# Fitting a minibinder to a flavin reductase

How does a helical protein grip a surface where aromatic rings lie right beside exposed backbone? Rings offer nonpolar packing, while backbone amides and carbonyls need hydrogen-bond partners once water is displaced. That was the problem posed by our target, the FAD-binding FR-type domain of NAD(P)H-flavin reductase from Photorhabdus luminescens.

The target sequence: TTLSCKVTSVEAITDTVYRVRLLPDSPFLFRAGQYLMVVMDERDKRPFSMASTPSEKEFIELHIGASELNLYAMAVMDRILDQKVINIDIPHGKAWFR

The starting minibinder, 91 residues long: MSEERERKIRELAERLMKIIESGGDFDDAIEELRNHADILEDGDYESLAKQVAKKAKESSDPDEKRKFNDLANFLENIAISPELREAILNQ

Backbone model:
Amino acid sequence: TTLSCKVTSVEAITDTVYRVRLLPDSPFLFRAGQYLMVVMDERDKRPFSMASTPSEKEFIELHIGASELNLYAMAVMDRILDQKVINIDIPHGKAWFR
Amino acid sequence: MSEERERKIRELAERLMKIIESGGDFDDAIEELRNHADILEDGDYESLAKQVAKKAKESSDPDEKRKFNDLANFLENIAISPELREAILNQ
């Protein structure tokens, strides 16, 4: 499911790591072990794990590292800082049963 | 990091990359990572990320290169965040 998200906060945790909170425009659901895709365009979706838990229904939190290995993450951060809105496709991956 | 741990990390990186080379998808690689999470320490994820990123630079197939880059990026992010490691690995 593709959702449009407002970027509600961006915080530098370190020189290269950002904590980003998103407010999706629609209800969302994921389970432990699943991840999301940041949609950069129709043919460019990039996987990220959520730092927020499945029980948090209000926001999604990402930790995004812009290191020497993370050119894709750097592009995501550039868009976040420029537009304050991003699209996500959620959920992805296998769930772990509890 | 001991030589034994370096060998284990190298072997895991090779298995993840082989999954991608064999036509597997991102989910297949993540599942393999989870199968070995109990022997990994926090610093190991950065080492895995670097090896996969090196493979991505060497790949000439655009689809394979994208998959390696996605995996390397994912590993780097979980290397920097205990919350992400718990979320994806359920450990």

All the structures and binding outcomes here came from computation, and none was measured.

At the start, binder helix 2 lay against target Y35 and W96, helix 4 ran past target P47, F48 and Y72, and helix 5 met the target loops around G33 and M50. In each round, a script mutated the best design so far, which I'll call the parent.

## Helices 4 and 5 across the site

Round 1 made A87N in helix 5, where the alanine shared a backbone hydrogen bond with target G33. On this prediction, the mutation would make binding stronger, and it was carried forward. Asparagine kept that bond and added bonds to the backbone of target M50 and S52, probably satisfying polar groups that a methyl group could not.

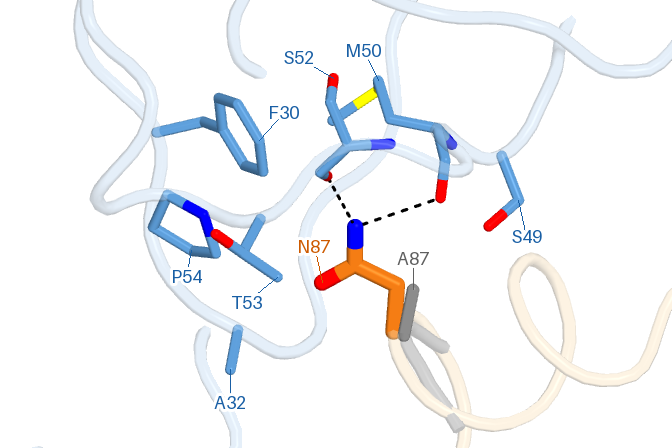
A87N near target M50 and S52, with the old side chain gray, the new one orange and target residues blue. Here and below, any dashes link polar atoms that lie close in one sampled model; a bond that most other predictions lack is treated as absent in the text.

Round 2 paired N73Q in helix 4 with E83A in helix 5. N73 had rested on target Y72, and E83 on target A51 and H63. With both in place, the binder was predicted to bind about the same, so the parent stayed. Q73 still reached target Y72, and A83 kept only target A51, suggesting that the glutamate contributed little.

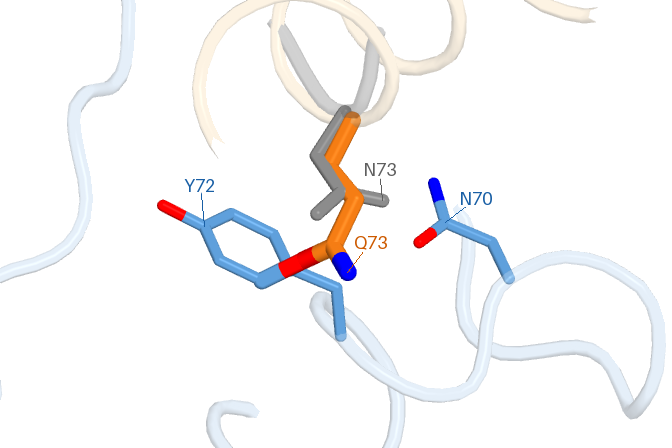
N73Q beside target N70 and Y72.

Round 3 combined F74V with E83K. F74, in helix 4, had covered target Y35, P47, F48 and S49, while E83 met target A51 and H63. The pair was a large setback for predicted binding. V74 reached only target P47, and K83 only target A51. Losing the broad ring was the likelier cause, although the charge reversal could have contributed.

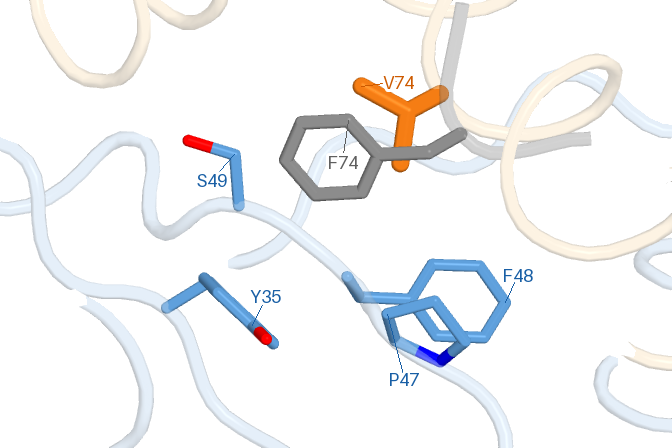
F74V among target Y35, P47, F48 and S49.

Round 4 brought D28S, L84K and I88D. D28, in helix 2, had grazed target K94. In helix 5, L84 had nestled among target S49, M50, A51 and H63, and I88 against target G33 and Y35. For modelled binding, the set was very harmful. The binder shifted, and none of the new residues held a lasting contact, plausibly because charges are costly to bury where hydrocarbon had been.

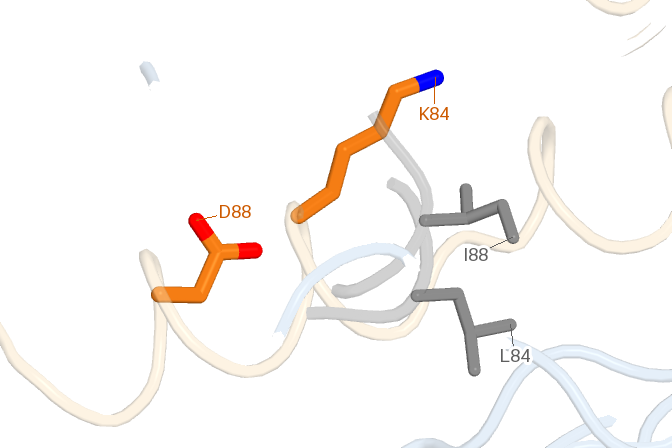
L84K and I88D, with the old binder laid onto the new pose and no target residue close enough to draw.

Round 5 tried F74N, N87S and I88E. F74 and I88 had both leaned on target Y35, while N87 bonded to the backbone of target G33, M50 and S52. The prediction was for far weaker binding. No reliable arrangement of the complex emerged, so I can only suspect the exchange of two nonpolar side chains for polar ones.

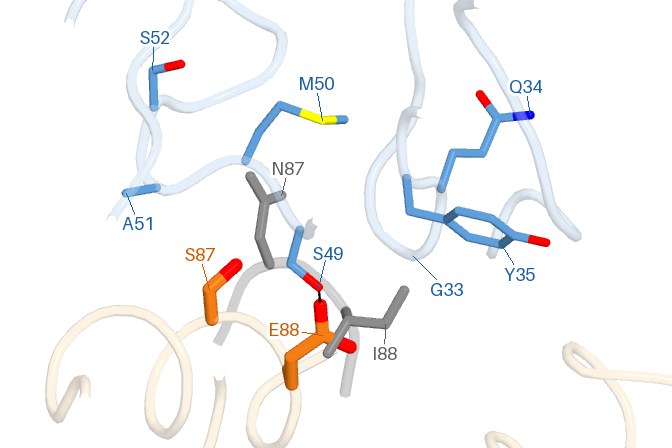
N87S and I88E near target G33, Y35, M50 and S52.

Round 6 made R34D, R66Y and F74T. R34, in helix 2, had bonded to the target's G33 backbone and lain against its W96. R66, in helix 4, had bonded to the target's K45 backbone, and F74 had covered the patch around target P47. With these mutations, the binder was expected to bind far worse. Its placement became uncertain. Removing the ring or the two positive charges could each have mattered.

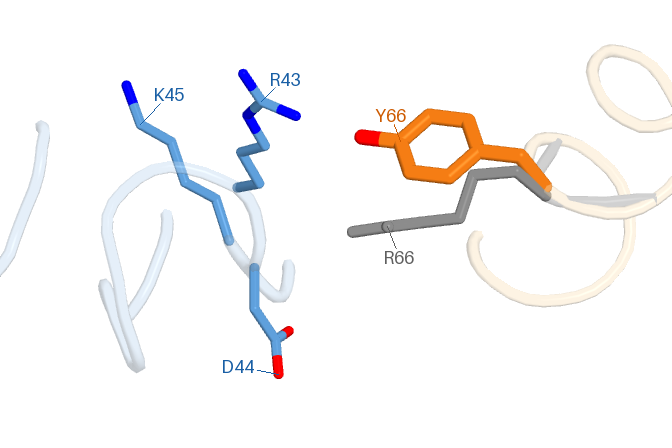
R66Y near target R43, D44 and K45, with the variant laid onto the parent's pose.

Round 7 introduced I78V and I88A. I78, in helix 4, had brushed target S49, and I88 had sat on target G33 and Y35. Together they were a setback for computed binding. V78 lost steady contact, A88 only skimmed the target, and binder F74 came away from target Y35 and P47. Packing may have loosened, but the blame could not be divided.

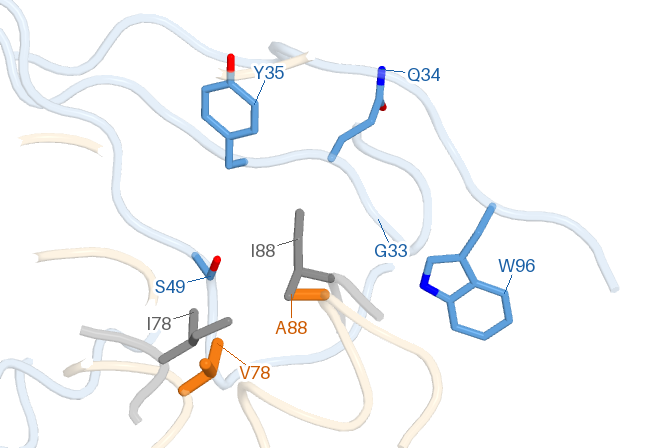
I88A and I78V with target G33, Y35, S49 and W96.

Round 8 joined D70F to N87F. D70, in helix 4, had touched target P47, and N87 had bonded to target G33, M50 and S52. For predicted binding, this was very harmful. The model found no convincing placement. A ring at binder position 87 may have crowded the target's loops, though D70F was also a suspect.

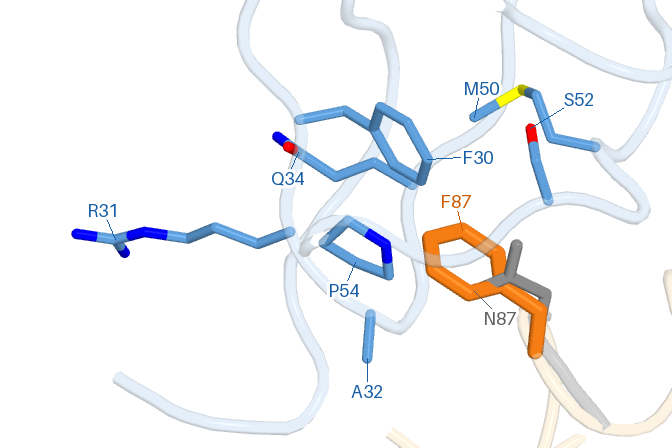
N87F near target A32, M50 and S52, with the variant laid onto the parent's pose.

Round 9 combined N73Q and N87Y, changing the asparagine on target Y72 and the one bonded to target G33, M50 and S52. By this calculation, binding would be far weaker. There was no trustworthy complex to inspect. Because N73Q had been tolerated in round 2, the bulky tyrosine was the likelier cause.

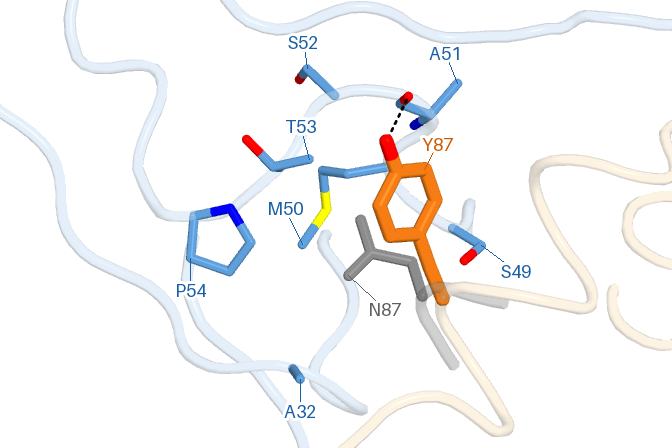
N87Y beside target A32, S49, M50 and S52.

## Around target Y35, N70 and H63

Round 10 made F26L in helix 2, where the ring had lain on target Y35 and P47. With leucine there, the binder was modelled as binding about equally well, and the parent stayed. L26 kept both partners and binder I30 joined it on target Y35, so a smaller hydrophobic residue apparently sufficed.

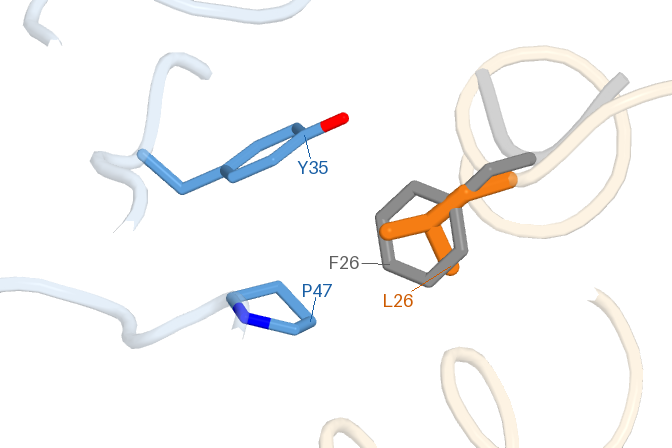
F26L against target Y35 and P47.

Round 11 paired E76F with I88A. E76, in helix 4, had touched and hydrogen-bonded to target N70, while I88 met target G33 and Y35. The pair was an improvement for predicted binding, and both were carried forward. F76 spread over target L69 and N70, binder N73 gained bonds to target N70 and the P47 backbone, and A88 made only glancing contacts. The new packing may have helped, but this round isolated neither mutation.

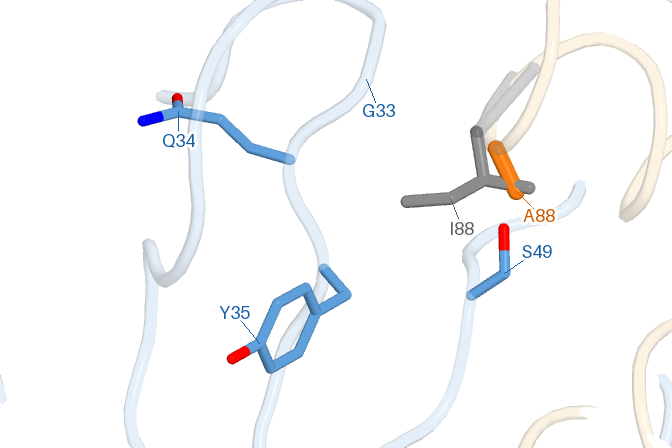
I88A near target G33, Q34, Y35 and S49.

Round 12 tried F26L, I78M and N87S. F26 had covered target Y35 and P47, I78 had grazed target S49, and N87 in this parent bonded to target G33, M50 and W96. For computed binding, the set was essentially inconsequential, and it was not kept. Each replacement preserved those contacts, although binder F74 lost some packing. Serine, small and polar, seemed able to stand in for asparagine.

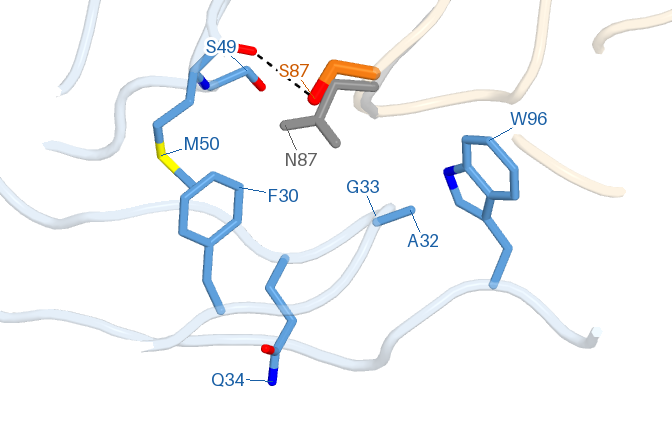
N87S with target G33, M50 and W96.

Round 13 made R66Q, N87L and A88V. R66 had bonded to the target's K45 backbone and N87 to target G33, M50 and W96, while A88 skimmed target G33, S49 and W96. On this prediction, binding would be much weaker. Q66 and V88 hardly reached the target, and L87 rested on target A51 without the former hydrogen bonds. Their loss was a plausible cause, though not an isolated one.

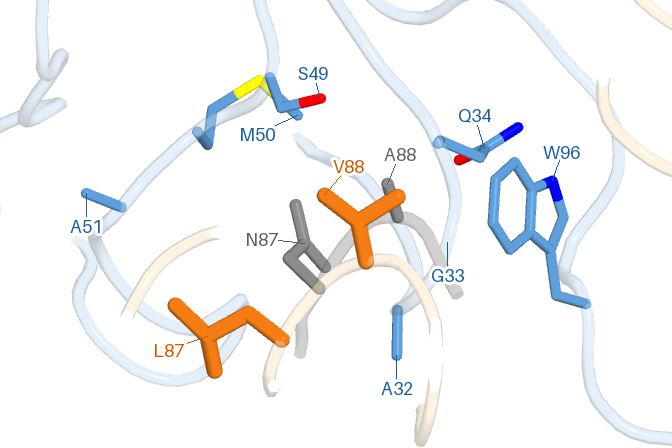
N87L and A88V near target G33, S49, A51 and W96.

Round 14 brought F26L, S47A and I80V. F26 had lain on target Y35 and P47, S47 in helix 3 had no lasting partner, and I80 in helix 4 had touched target V17, H63 and I64. The resulting binder was predicted to bind better and became the parent. L26 kept its partners, binder I30 reached target Y35, V80 lost target I64, and A47 stayed out of contact. These contacts did not clearly explain the gain.

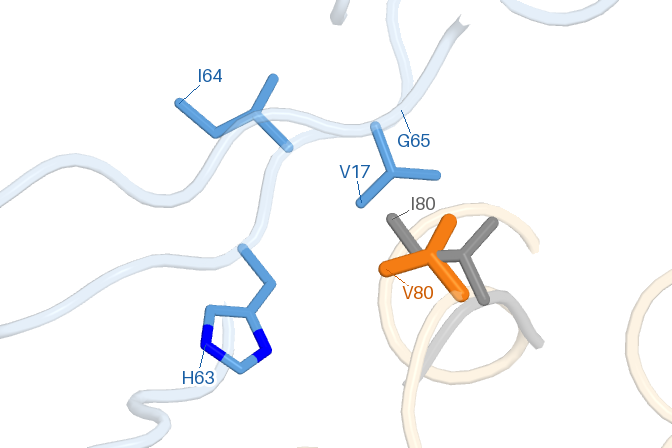
I80V beside target V17, H63, I64 and G65.

## The target's G33 and W96 loops and H63 strand

Round 15 made A88I, restoring isoleucine where alanine had brushed target G33, S49 and W96. This was a setback for modelled binding. I88 pressed against target G33, Q34 and Y35, but neighbouring binder N87 lost its bonds to target Q34 and S49. The extra bulk may have disturbed those bonds. Alanine's advantage here also hinted that round 7 had suffered from I78V or from its different background.

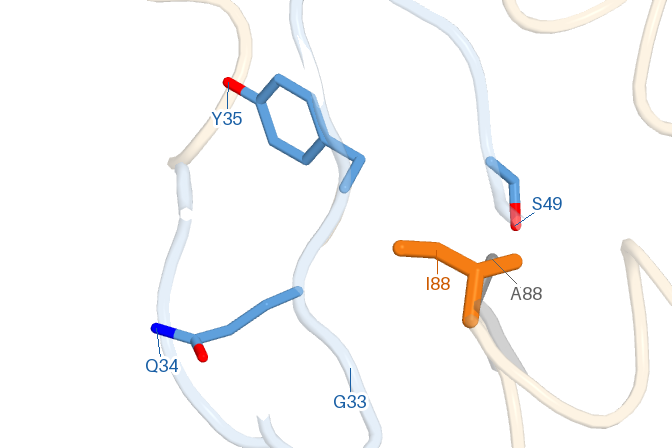
A88I against target G33, Q34, Y35 and S49.

Round 16 tested R34K. The arginine had bonded to the backbone of target G33 and K94 and lain against target W96. For predicted binding, the mutation was harmful. Lysine kept the same partners, so its contacts did not explain the result. Perhaps arginine's flat guanidinium suited tryptophan better; binder N87 also traded its bonds to target Q34 and S49 for one to target M50.

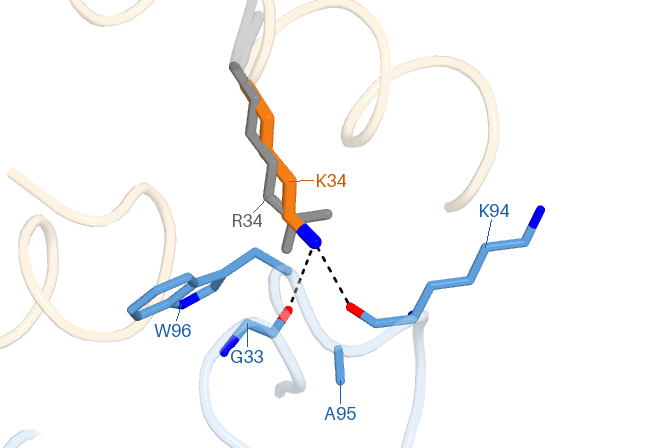
R34K near target G33, K94 and W96.

Round 17 made V80I, where valine had touched target V17 and H63. By this estimate, binding would be about the same, and valine stayed. Isoleucine regained target I64 to no evident benefit. With F26L also neutral in round 10, the gain in round 14 may have come from S47A, perhaps by stabilizing its helix, or from the combination.

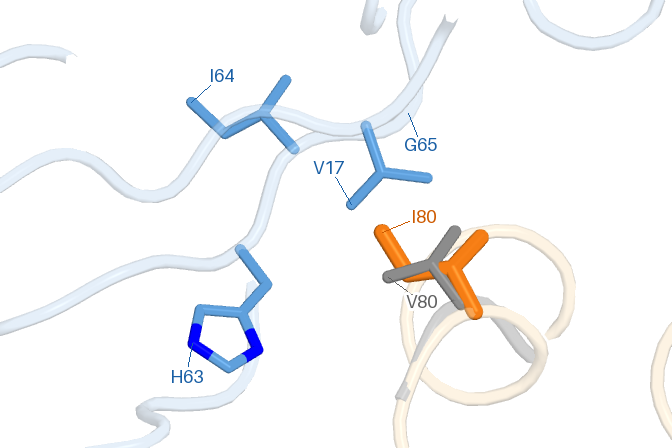
V80I with target V17, H63, I64 and G65.

Round 18 made L89V in helix 5, where leucine had only grazed target W96. With valine in place, the binder was expected to bind worse. The light contact persisted, but binder F74 lost target P47, and binder N77 lost its bonds to the backbone of target S49 and H63. Valine is less comfortable in a helix, so the effect may have been indirect.

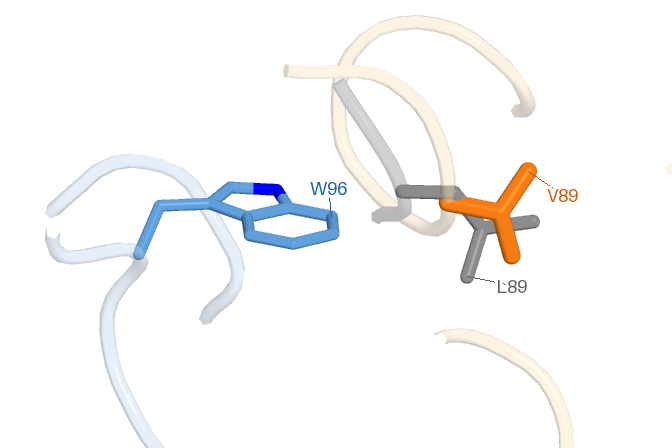
L89V beside target W96.

## The whole interface

The best design was the one from round 14, carrying F26L, S47A, E76F, I80V, A87N and I88A. Its predicted binding was far better than the start's, and its interface was modelled with confidence.

Its sequence: MSEERERKIRELAERLMKIIESGGDLDDAIEELRNHADILEDGDYEALAKQVAKKAKESSDPDEKRKFNDLANFLFNIAVSPELRENALNQ

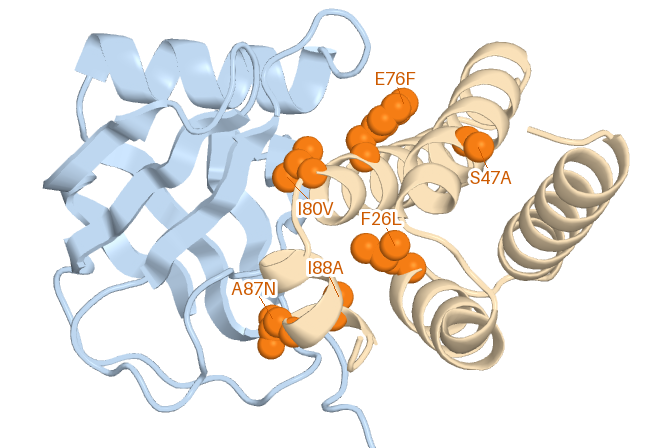
The final complex, with the target pale blue, the binder pale orange and side chains that differ from the start as orange spheres.

So what did this target want? The predictions favored nonpolar cover, with binder F74 over target Y35 and P47, and binder L84 against target M50, A51 and H63. They accepted phenylalanine or leucine at binder position 26, and isoleucine or valine at 80. Phenylalanine at 76 belonged to a favored pair but was never tested alone.

Beside that packing, they favored partners for the target's backbone: arginine over lysine at binder position 34, and a small polar residue at 87, asparagine or probably serine. Next door, they preferred alanine to isoleucine at 88 in the final background, and leucine to valine at 89. Binder D27, N77 and S81 also supplied hydrogen bonds but were never varied.

The predictions disfavored designs with small or polar residues at 74, charges at 84 and 88, or leucine or a ring at 87, although each of those warnings came from combined mutations.